Q: One acidic residue stands out on this target, sitting on a strand with lysines nearby. The target is an NAD(P)H-dependent FMN reductase from Robiginitalea myxolifaciens, or perhaps one domain of it, and the binder is a 66-residue minibinder. Here are the two chains.
Target sequence: MRYFRLKAIHMSVILGFAGSNSATSINHRFVKYALKSITSEPTELIELRTLKLPIYDVDVEKASGIPGEIQAIYEKLKSSKAWVFSVNEHNGNPSAYTKSLLDWLSRKDKNFGSELKILLLSTSPGRGGAGSSRAAVASMLKRFGTENIWEFGLPSFNHTFSDEQGITDQELATDFREKLNQFLSSI
Starting binder: SSSGLSAEEIEDKEFNARQRLGVLLRKMMAVVNDGDMSEEEKEKAFAKYEKQYEQALEYLEEVKRL

Predicted starting complex, target first:
């Protein structure tokens, strides 16, 4: 395919990632499942845990500027069609890694969430499905200009999910597919 | 499946093939938009990724027939 033809069709990619830096992240497994469910659009699964992102610190920014990893993620954000982002929860809040990522993105561009379209997911072993963390992230994204947020939480991950079947609870699977379809039709 | 692979193994192969396509598309668009590359450099880099994309499409079609 010649690059002029590709440029003329304005192709872009749905990016999927989890906010956990754990090698066995249940949120990473959930994002992978969500992207497997998308066959109508190009997607790219990103593993954020491989990024060595410092905790946001004004002295770090003054000394070293915006980390290259943040600049790369920001450029992917600008060129992407949408995000599929699953957040974990520690003590009712997003991980320090997720918070630091969002803090750094806001230093790169205070309106980085403008025009962002996001399927914002969460899951946990508990009945809350990381709902409080997802709500906190949604609130931060709205502060950064995001108006287009579709949300779904998967509770009780160890009983509602397997890699082989995906979401194993029929009502949760139906609700997820409905939300996924709403997201896909709007982007 | 006639391939001897489980349904999960086939599904993983298809997913990985689709991911390869997504990565290659992003790389091709990055080439088009690179302000530091000459037109000659863009044509060469794009042709390389385009060939890889065509090969990846062929592989995806093979996987879908498993």
Which residue is it, and how does the binder meet it?

A: It is target Glu44. In the starting model, helix 1 of the binder reaches it three ways: Arg26 forms a salt bridge with it, while Gln19 and Val23 pack against it. Gln19 also hydrogen-bonds to target Thr43 and to the backbone of target Leu45. Further along the helix, binder Leu25 packs on target Met11 and Pro42, binder Phe15 lies against target Lys32, Leu35 and Lys36, and binder Asp12 pairs with Lys36. The structures are computed models, and whether a mutation helps, hurts or leaves binding alone was also judged by computation, not measured.

Q: Start with that salt bridge. Candidate R26K swaps one positive side chain for another on helix 1. Arg26 packs on target Glu44 and Lys76, pairing with the first and sitting close to the like charge of the second. Does R26K strengthen the binding of the binder to the target?

A: No, binding is predicted to get weaker, so the starting design remains the baseline. The model gives no trustworthy placement for the complex, so there are no new contacts to read. Lysine keeps the positive charge, so charge alone doesn't explain the loss; arginine's larger, flatter end group may matter here.

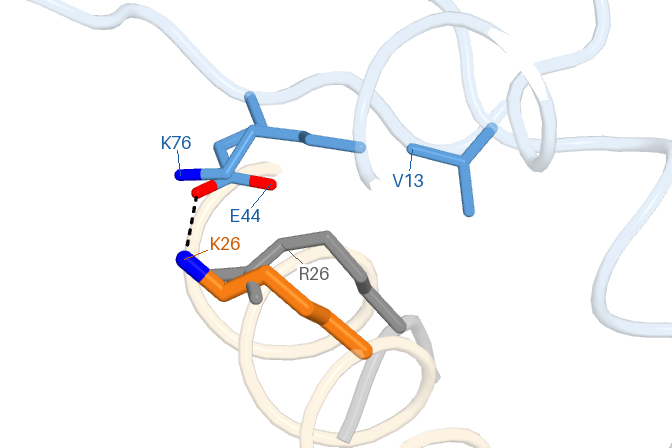
Close-up of R26K, with the old side chain in gray, the new one in orange and target residues Val13, Glu44 and Lys76 in blue. In every panel, a dashed line is a polar contact in that particular model; the description keeps to bonds found in a majority of the models.

Q: Now helix 2. Phe46 has no steady contact with the target in the baseline, and F46L replaces its aromatic ring with a smaller greasy chain. Is complex formation favoured or disfavoured by F46L?

A: Neither; formation is predicted to be about unaffected, and the baseline stays. Leu46 packs on target Tyr3 and Leu6, and binder Glu50 gains a salt bridge with target Arg5, but binder Leu25 lets go of target Met11. The gains and the loss may roughly cancel.

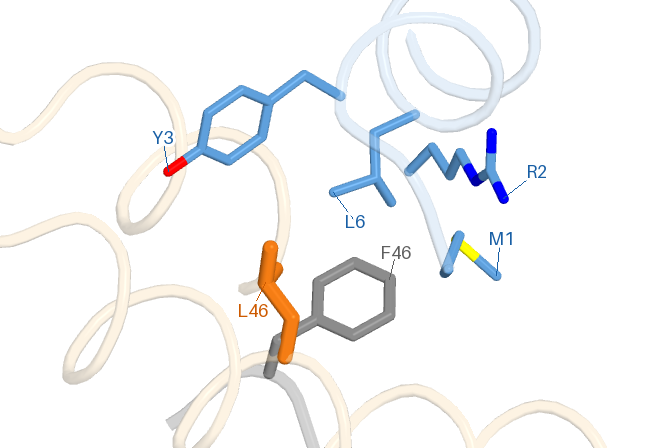
Close-up of F46L beside target residues Met1, Arg2, Tyr3 and Leu6.

Q: Back on helix 1, Q19I puts a branched hydrophobic side chain where Gln19 hydrogen-bonds to target Thr43 and the backbone of Leu45, and packs on Glu44. Is Q19I likely to be harmful to binding?

A: Yes, likely harmful by the prediction, and the baseline keeps its glutamine. No reliable arrangement of the complex emerges. Isoleucine's side chain can't hydrogen-bond, so the likely cost is the loss of those polar links to the strand.

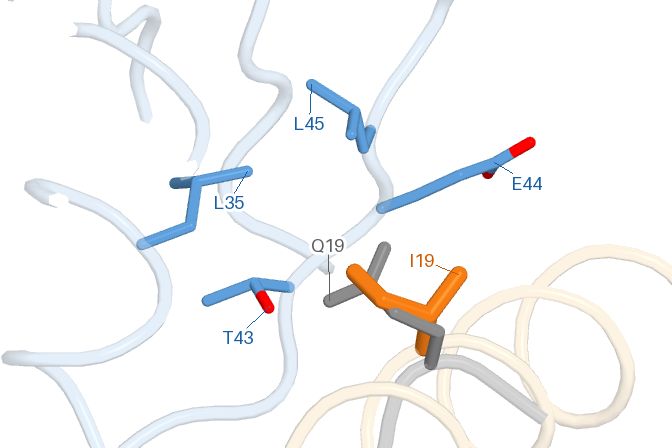
Close-up of Q19I, laid onto the earlier design's pose, with target residues Leu35, Thr43, Glu44 and Leu45.

Q: Candidate Q19L tries a different hydrophobic shape in place of Gln19, at the same polar contacts with target Thr43, Glu44 and Leu45. Does it strengthen the binding?

A: No, binding is again expected to weaken, and the baseline is unchanged. As with isoleucine, the modelled complex can't be placed with confidence. Leucine is close to glutamine in length but has no polar group, which points to the same probable cause: nothing replaces the hydrogen bonds.

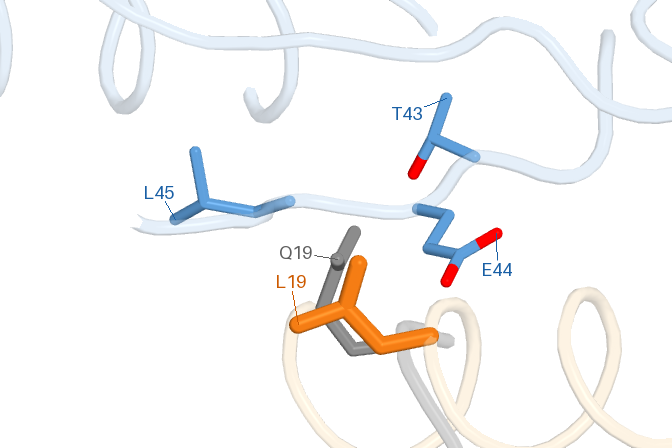
Close-up of Q19L with target residues Thr43, Glu44 and Leu45.

Q: On helix 2, E43F exchanges an acidic side chain for an aromatic one. Glu43 has no steady contact with the target in the baseline. Is complex formation favoured or disfavoured?

A: Neither; the prediction is about level, and the baseline stands. Phe43 packs on target Arg2, while binder Arg26 picks up hydrogen bonds to target Ser79 and the backbone of Lys76. Those additions look helpful, yet they bring no predicted gain, and the contacts don't say why.

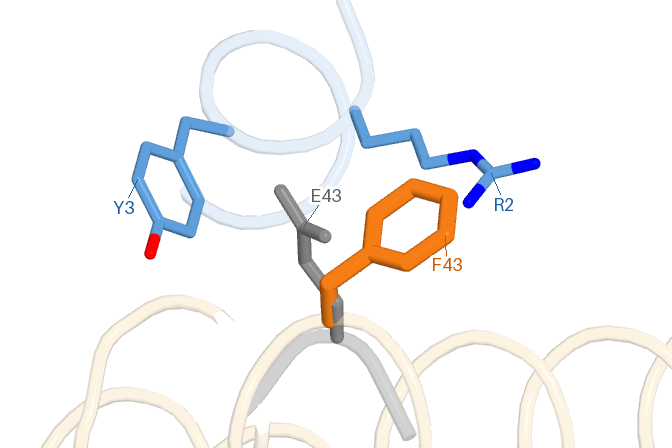
Close-up of E43F beside target residues Arg2 and Tyr3.

Q: L25S shrinks a greasy residue on helix 1 to a small polar one. Leu25 packs on target Met11 and Pro42. Is L25S likely to be harmful?

A: No, likely beneficial: binding is predicted to improve, and L25S becomes the new baseline. Ser25 hydrogen-bonds to the backbone of target Met11. Around it, binder Leu21 now packs on target Pro42, binder Met28 packs on Met11, and the backbones of binder Arg18 and target Thr43 hydrogen-bond. Binder Glu8 also no longer sits near the like charge of target Glu164. A plausible reading is that a small polar side chain satisfies the target backbone while leaving room for its neighbours.

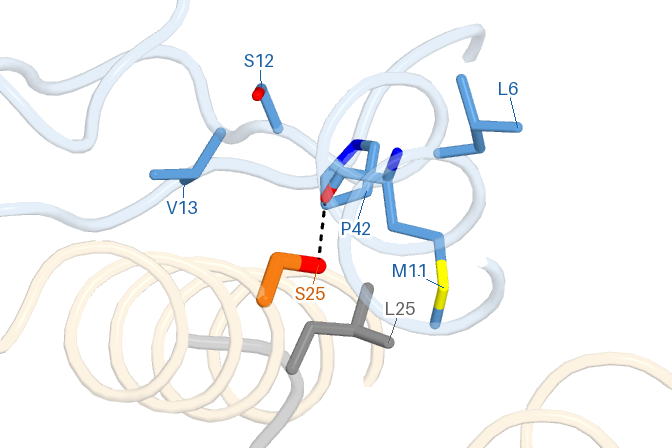
Close-up of L25S with target residues Leu6, Met11, Ser12, Val13 and Pro42.

Q: The next candidate, L21K/F46A, changes both helices. In the new baseline, Leu21 packs on target Pro42, and Phe46 packs on target Phe4 and Ala8. Does the pair strengthen the binding?

A: No, binding is predicted to get much weaker, and the L25S baseline is kept. Neither new residue has a trustworthy modelled position. The pair removes two hydrophobic contacts at once, which probably hurts, but the mutations came together, so the damage can't be assigned to either one.

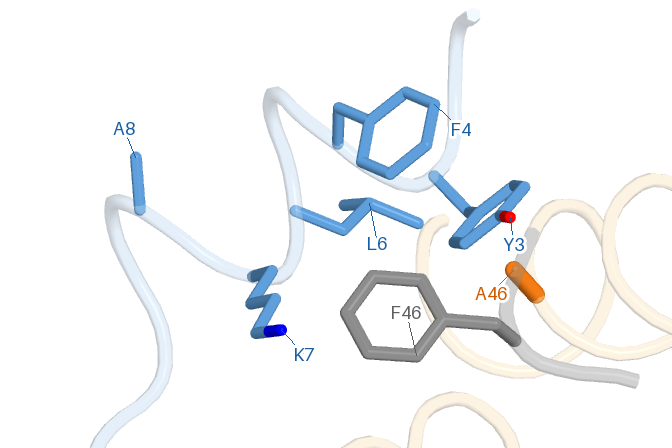
Close-up of F46A with target residues Tyr3, Phe4, Leu6, Lys7 and Ala8.

Q: Another pair, G22D/M28Y, falls on helix 1. Gly22 only grazes target Val13, Pro42, Thr43 and Glu44, while Met28 packs on target Met11. Is complex formation favoured or disfavoured?

A: Strongly disfavoured, according to the prediction, so the baseline holds. The model finds no dependable pose. Aspartate would bring negative charge near target Glu44, and tyrosine is bulkier than methionine; either could contribute, but this test doesn't separate them.

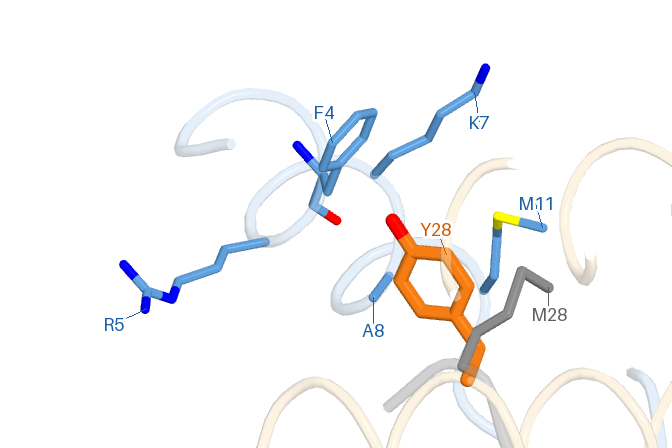
Close-up of M28Y, laid onto the earlier design's pose, with target residues Phe4, Arg5, Lys7, Ala8 and Met11.

Q: R18N shortens a helix 1 side chain and removes its charge. Arg18 hydrogen-bonds to the backbone of target Ile38 and packs on Thr39, and its own backbone hydrogen-bonds with that of target Thr43. Is R18N likely to be harmful?

A: No, likely neutral: predicted binding stays about the same, and the baseline retains Arg18. Asn18 hydrogen-bonds to the backbone of target Glu41 instead, though binder Leu21 loses its packing on target Pro42. Asparagine is still polar, so one backbone contact may stand in for another.

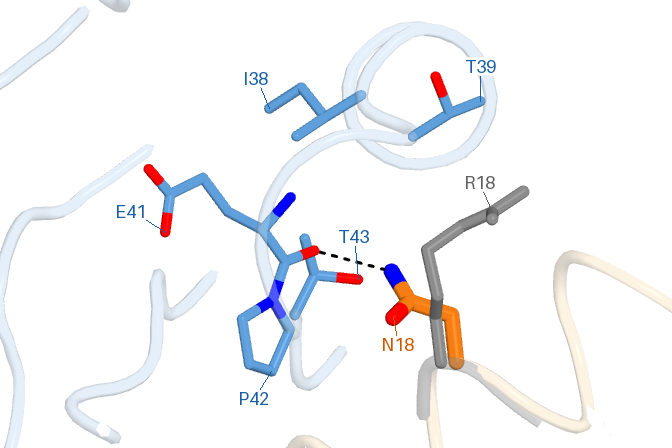
Close-up of R18N with target residues Ile38, Thr39, Glu41, Pro42 and Thr43.

Q: Q19I can now be asked again, since the baseline carries Ser25. Here Gln19 hydrogen-bonds to target Thr43 and packs on Glu44. Does Q19I strengthen the binding in this setting?

A: No, binding is predicted to become much weaker, and Gln19 stays in the baseline. Once more there is no pose worth reading for contacts. The change at position 25 doesn't rescue isoleucine, which fits the inference that this spot needs a polar side chain.

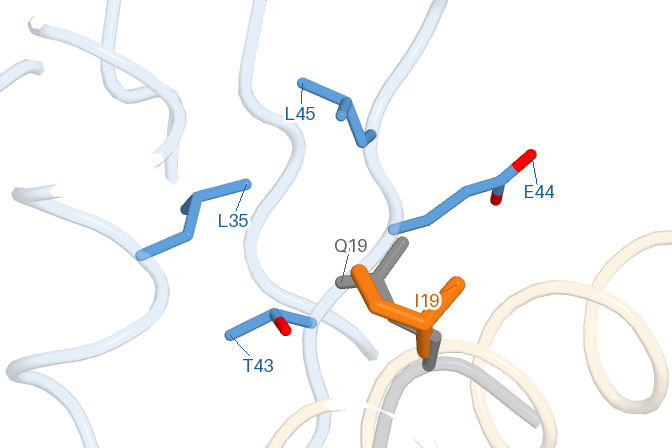
Close-up of Q19I in the Ser25 background with target residues Leu35, Thr43, Glu44 and Leu45.

Q: Y59E swaps an aromatic residue on helix 2 for an acidic one. Tyr59 has no steady contact with the target. Is complex formation favoured or disfavoured by it?

A: Neither; formation is predicted to be essentially unaffected, and the baseline doesn't change. Glu59 makes no steady target contact either. The position probably lies too far from the target for its side chain to matter much.

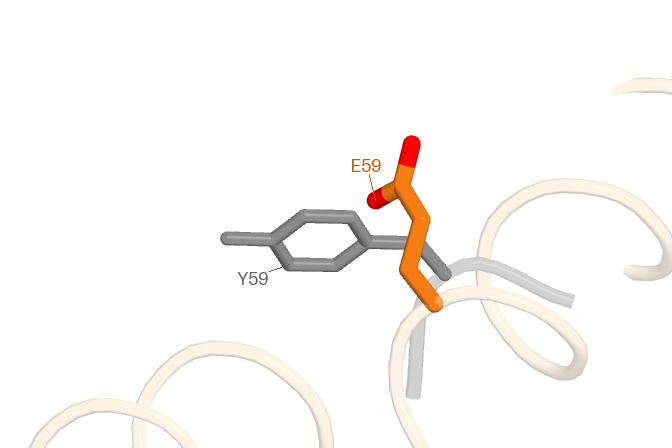
Close-up of Y59E, where no target residue is near enough to be drawn.

Q: Q19Y offers a side chain that is large and aromatic but still has a polar hydroxyl. It would replace Gln19, with its hydrogen bond to target Thr43 and its packing on Glu44. Is it likely to be harmful?

A: Yes, likely very harmful by the prediction, so the baseline keeps glutamine. The complex again lacks a confident arrangement. Tyrosine can hydrogen-bond, so polarity alone isn't enough; its greater bulk is a reasonable suspect.

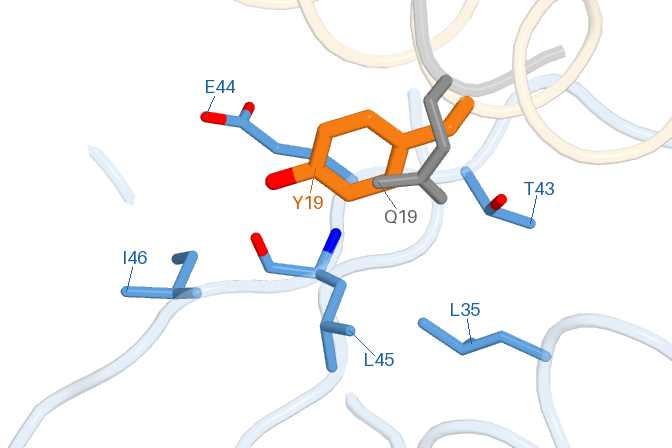
Close-up of Q19Y, laid onto the earlier design's pose, with target residues Leu35, Thr43, Glu44, Leu45 and Ile46.

Q: Then consider Q19D, which is small, polar and negatively charged. It gives up the same Gln19 contacts with target Thr43 and Glu44. Does it strengthen the binding?

A: No, a much weaker complex is predicted, and the baseline is untouched. There is no reliable pose here either. Aspartate is shorter than glutamine and would put a negative charge beside target Glu44, so repulsion is a likely part of the problem.

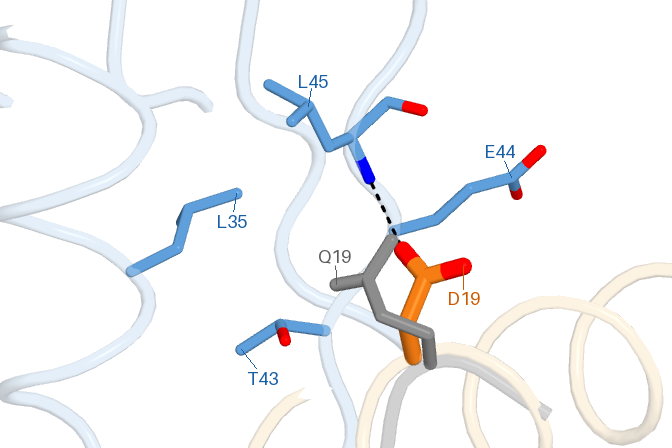
Close-up of Q19D with target residues Leu35, Thr43, Glu44 and Leu45.

Q: R26K also deserves a second look beside Ser25. Arg26 still packs on target Glu44 and Lys76, with a salt bridge to Glu44 and a like charge close by at Lys76. Is complex formation favoured or disfavoured now?

A: Favoured, the prediction says, and R26K joins L25S in the new baseline. Lys26 keeps the salt bridge with target Glu44, hydrogen-bonds to Ser80 and packs on Val13, Ser79 and Ser80. On helix 2, binder Glu39 gains packing and a salt bridge with target Arg2, and binder Glu50 hydrogen-bonds to target Tyr3; binder Met29 loses target Ala8. The same swap was unfavourable in the starting design, so its effect seems to depend on the surroundings, not on lysine alone.

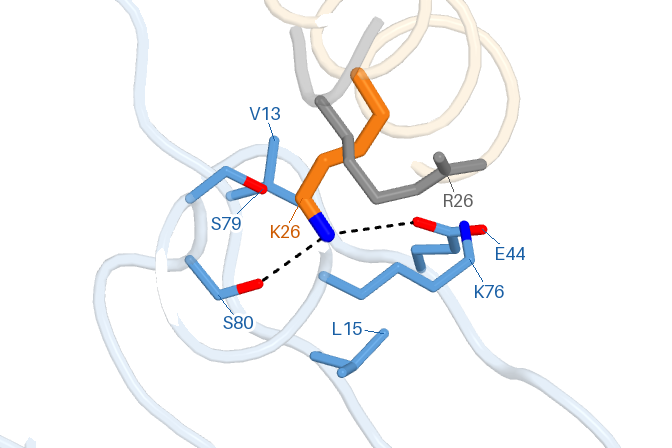
Close-up of R26K in the Ser25 background with target residues Val13, Leu15, Glu44, Lys76, Ser79 and Ser80.

Q: Candidate K26R/N33R restores arginine at 26 and adds another at 33, near the end of helix 1. Lys26 has the contacts just described, with target Val13, Glu44, Ser79 and Ser80, while Asn33 has no steady target contact. Is the pair likely to be harmful?

A: No, likely beneficial: binding is predicted to improve, and the pair enters the baseline. Arg26 holds the salt bridge with target Glu44 and packs on Glu44, Lys76 and Ser79, again near the like charge of Lys76. Arg33 forms a salt bridge with target Glu75 and packs on Lys78 and Ser79. Binder Gln19 and Ser25 also gain hydrogen bonds to the target backbone, at Thr43 and Leu45 and at Ser12, while binder Val32 loses target Arg5. The new charge pair at Glu75 may help, but the two mutations weren't separated.

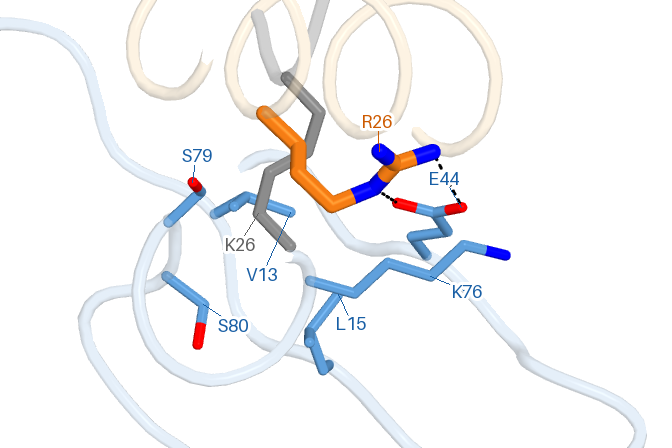
Close-up of K26R with target residues Val13, Leu15, Glu44, Lys76, Ser79 and Ser80.

Q: S25H returns to position 25 with a bigger, ring-shaped polar side chain. Ser25 now hydrogen-bonds to the backbone of target Ser12. Does S25H strengthen the binding?

A: No, binding is predicted to get much weaker, and serine remains in the baseline. His25 does hydrogen-bond to the backbone of target Met11 and packs on Met11 and Ser12. But binder Gln19 loses its hydrogen bond to the backbone of target Thr43, and binder Arg26 loses its packing on Ser79. Histidine's bulk may disturb these neighbours, though the contacts don't fully explain so large a drop.

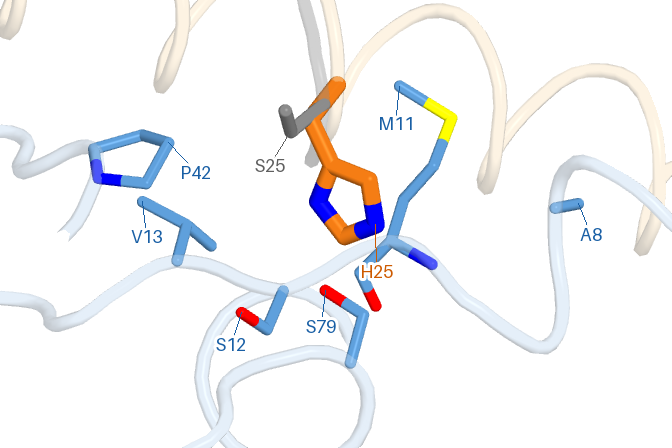
Close-up of S25H with target residues Ala8, Met11, Ser12, Val13, Pro42 and Ser79.

Q: E50A trims an acidic side chain on helix 2 to a methyl group. Glu50 forms a salt bridge with target Lys7. Is complex formation favoured or disfavoured?

A: Strongly disfavoured in the prediction, so the baseline keeps Glu50. Ala50 makes only glancing contact with target Lys7. Binder Arg33 also loses its salt bridge with target Glu75, and binder Arg26 its packing on Ser79, while binder Val32 gains Ala8. Losing the negative charge opposite Lys7 is the likeliest direct cost.

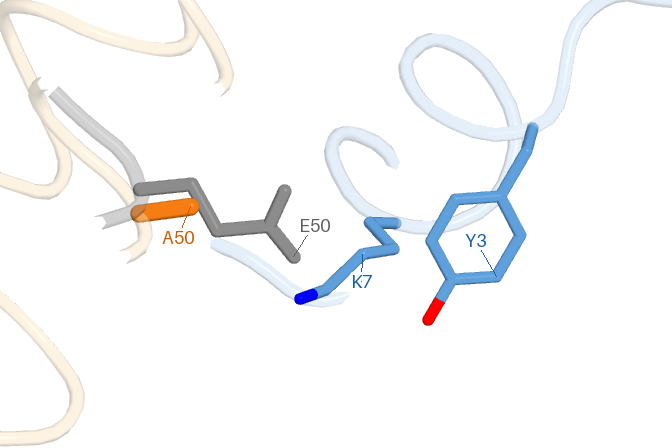
Close-up of E50A with target residues Tyr3 and Lys7.

Q: E39V replaces another helix 2 acid, this time with a hydrophobic residue. Glu39 packs on target Arg2 and forms a salt bridge with Arg5. Is E39V likely to be harmful?

A: Yes, likely harmful: weaker binding is predicted, and the baseline stays as it was. Val39 has no steady target contact. Binder Glu43 also loses its salt bridge with target Arg2, and binder Arg26 its packing on Ser79; binder Phe46 gains packing on Met11. An uncharged side chain can't pair with the target's arginines, which probably accounts for much of the loss.

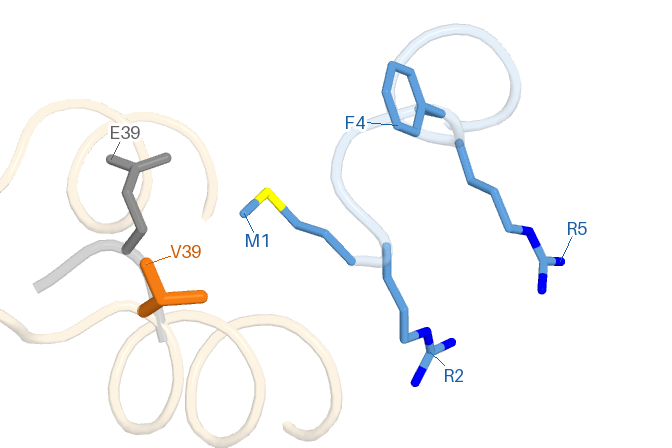
Close-up of E39V with target residues Met1, Arg2, Phe4 and Arg5.

Q: Which design comes out best overall, and how does it differ from the start?

A: The best is the baseline set by K26R/N33R. It differs from the start by L25S and N33R, since position 26 is arginine again, and its predicted binding is far better than the starting design's.
Final binder: SSSGLSAEEIEDKEFNARQRLGVLSRKMMAVVRDGDMSEEEKEKAFAKYEKQYEQALEYLEEVKRL

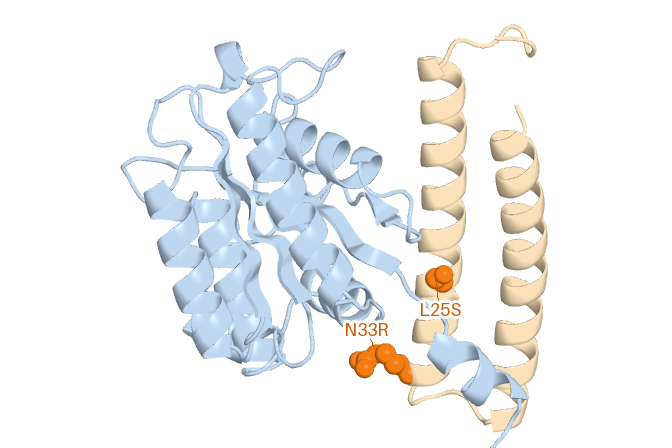
The whole final complex, with the target in pale blue, the binder in pale orange, and the side chains that differ from the start, Ser25 and Arg33, as orange spheres.

Q: What does this target want from a binder, then?

A: The predictions favor a helix 1 that meets the target's strand with polar precision. Position 19 wants glutamine: isoleucine, leucine, tyrosine and aspartate are all predicted to be worse, so neither grease, bulk nor a negative charge substitutes for it. Position 25 favors a small polar residue, with serine preferred over both leucine and histidine. Position 26 needs a positive charge for target Glu44, but the choice between arginine and lysine depends on the rest of the design. Arginine at 33 can reach target Glu75, though its benefit was seen only together with K26R.

Helix 2 should present acids to the target's basic patch: Glu50 for Lys7 and Glu39 for Arg2 and Arg5. Glu43 pairs with Arg2 in the final model, but its replacement by phenylalanine was neutral in the starting design, so its value is less certain. Hydrophobic contacts from Leu21, Met28 and Phe46 look worth keeping, with some doubt, because the harmful changes there came in pairs and leucine at 46 was tolerated early on. Position 18 accepts arginine or asparagine, and position 59 appears free to vary. Above all, avoid stripping the acids that face the basic patch, placing negative charge beside Glu44, or crowding the helix where it runs close to the target backbone.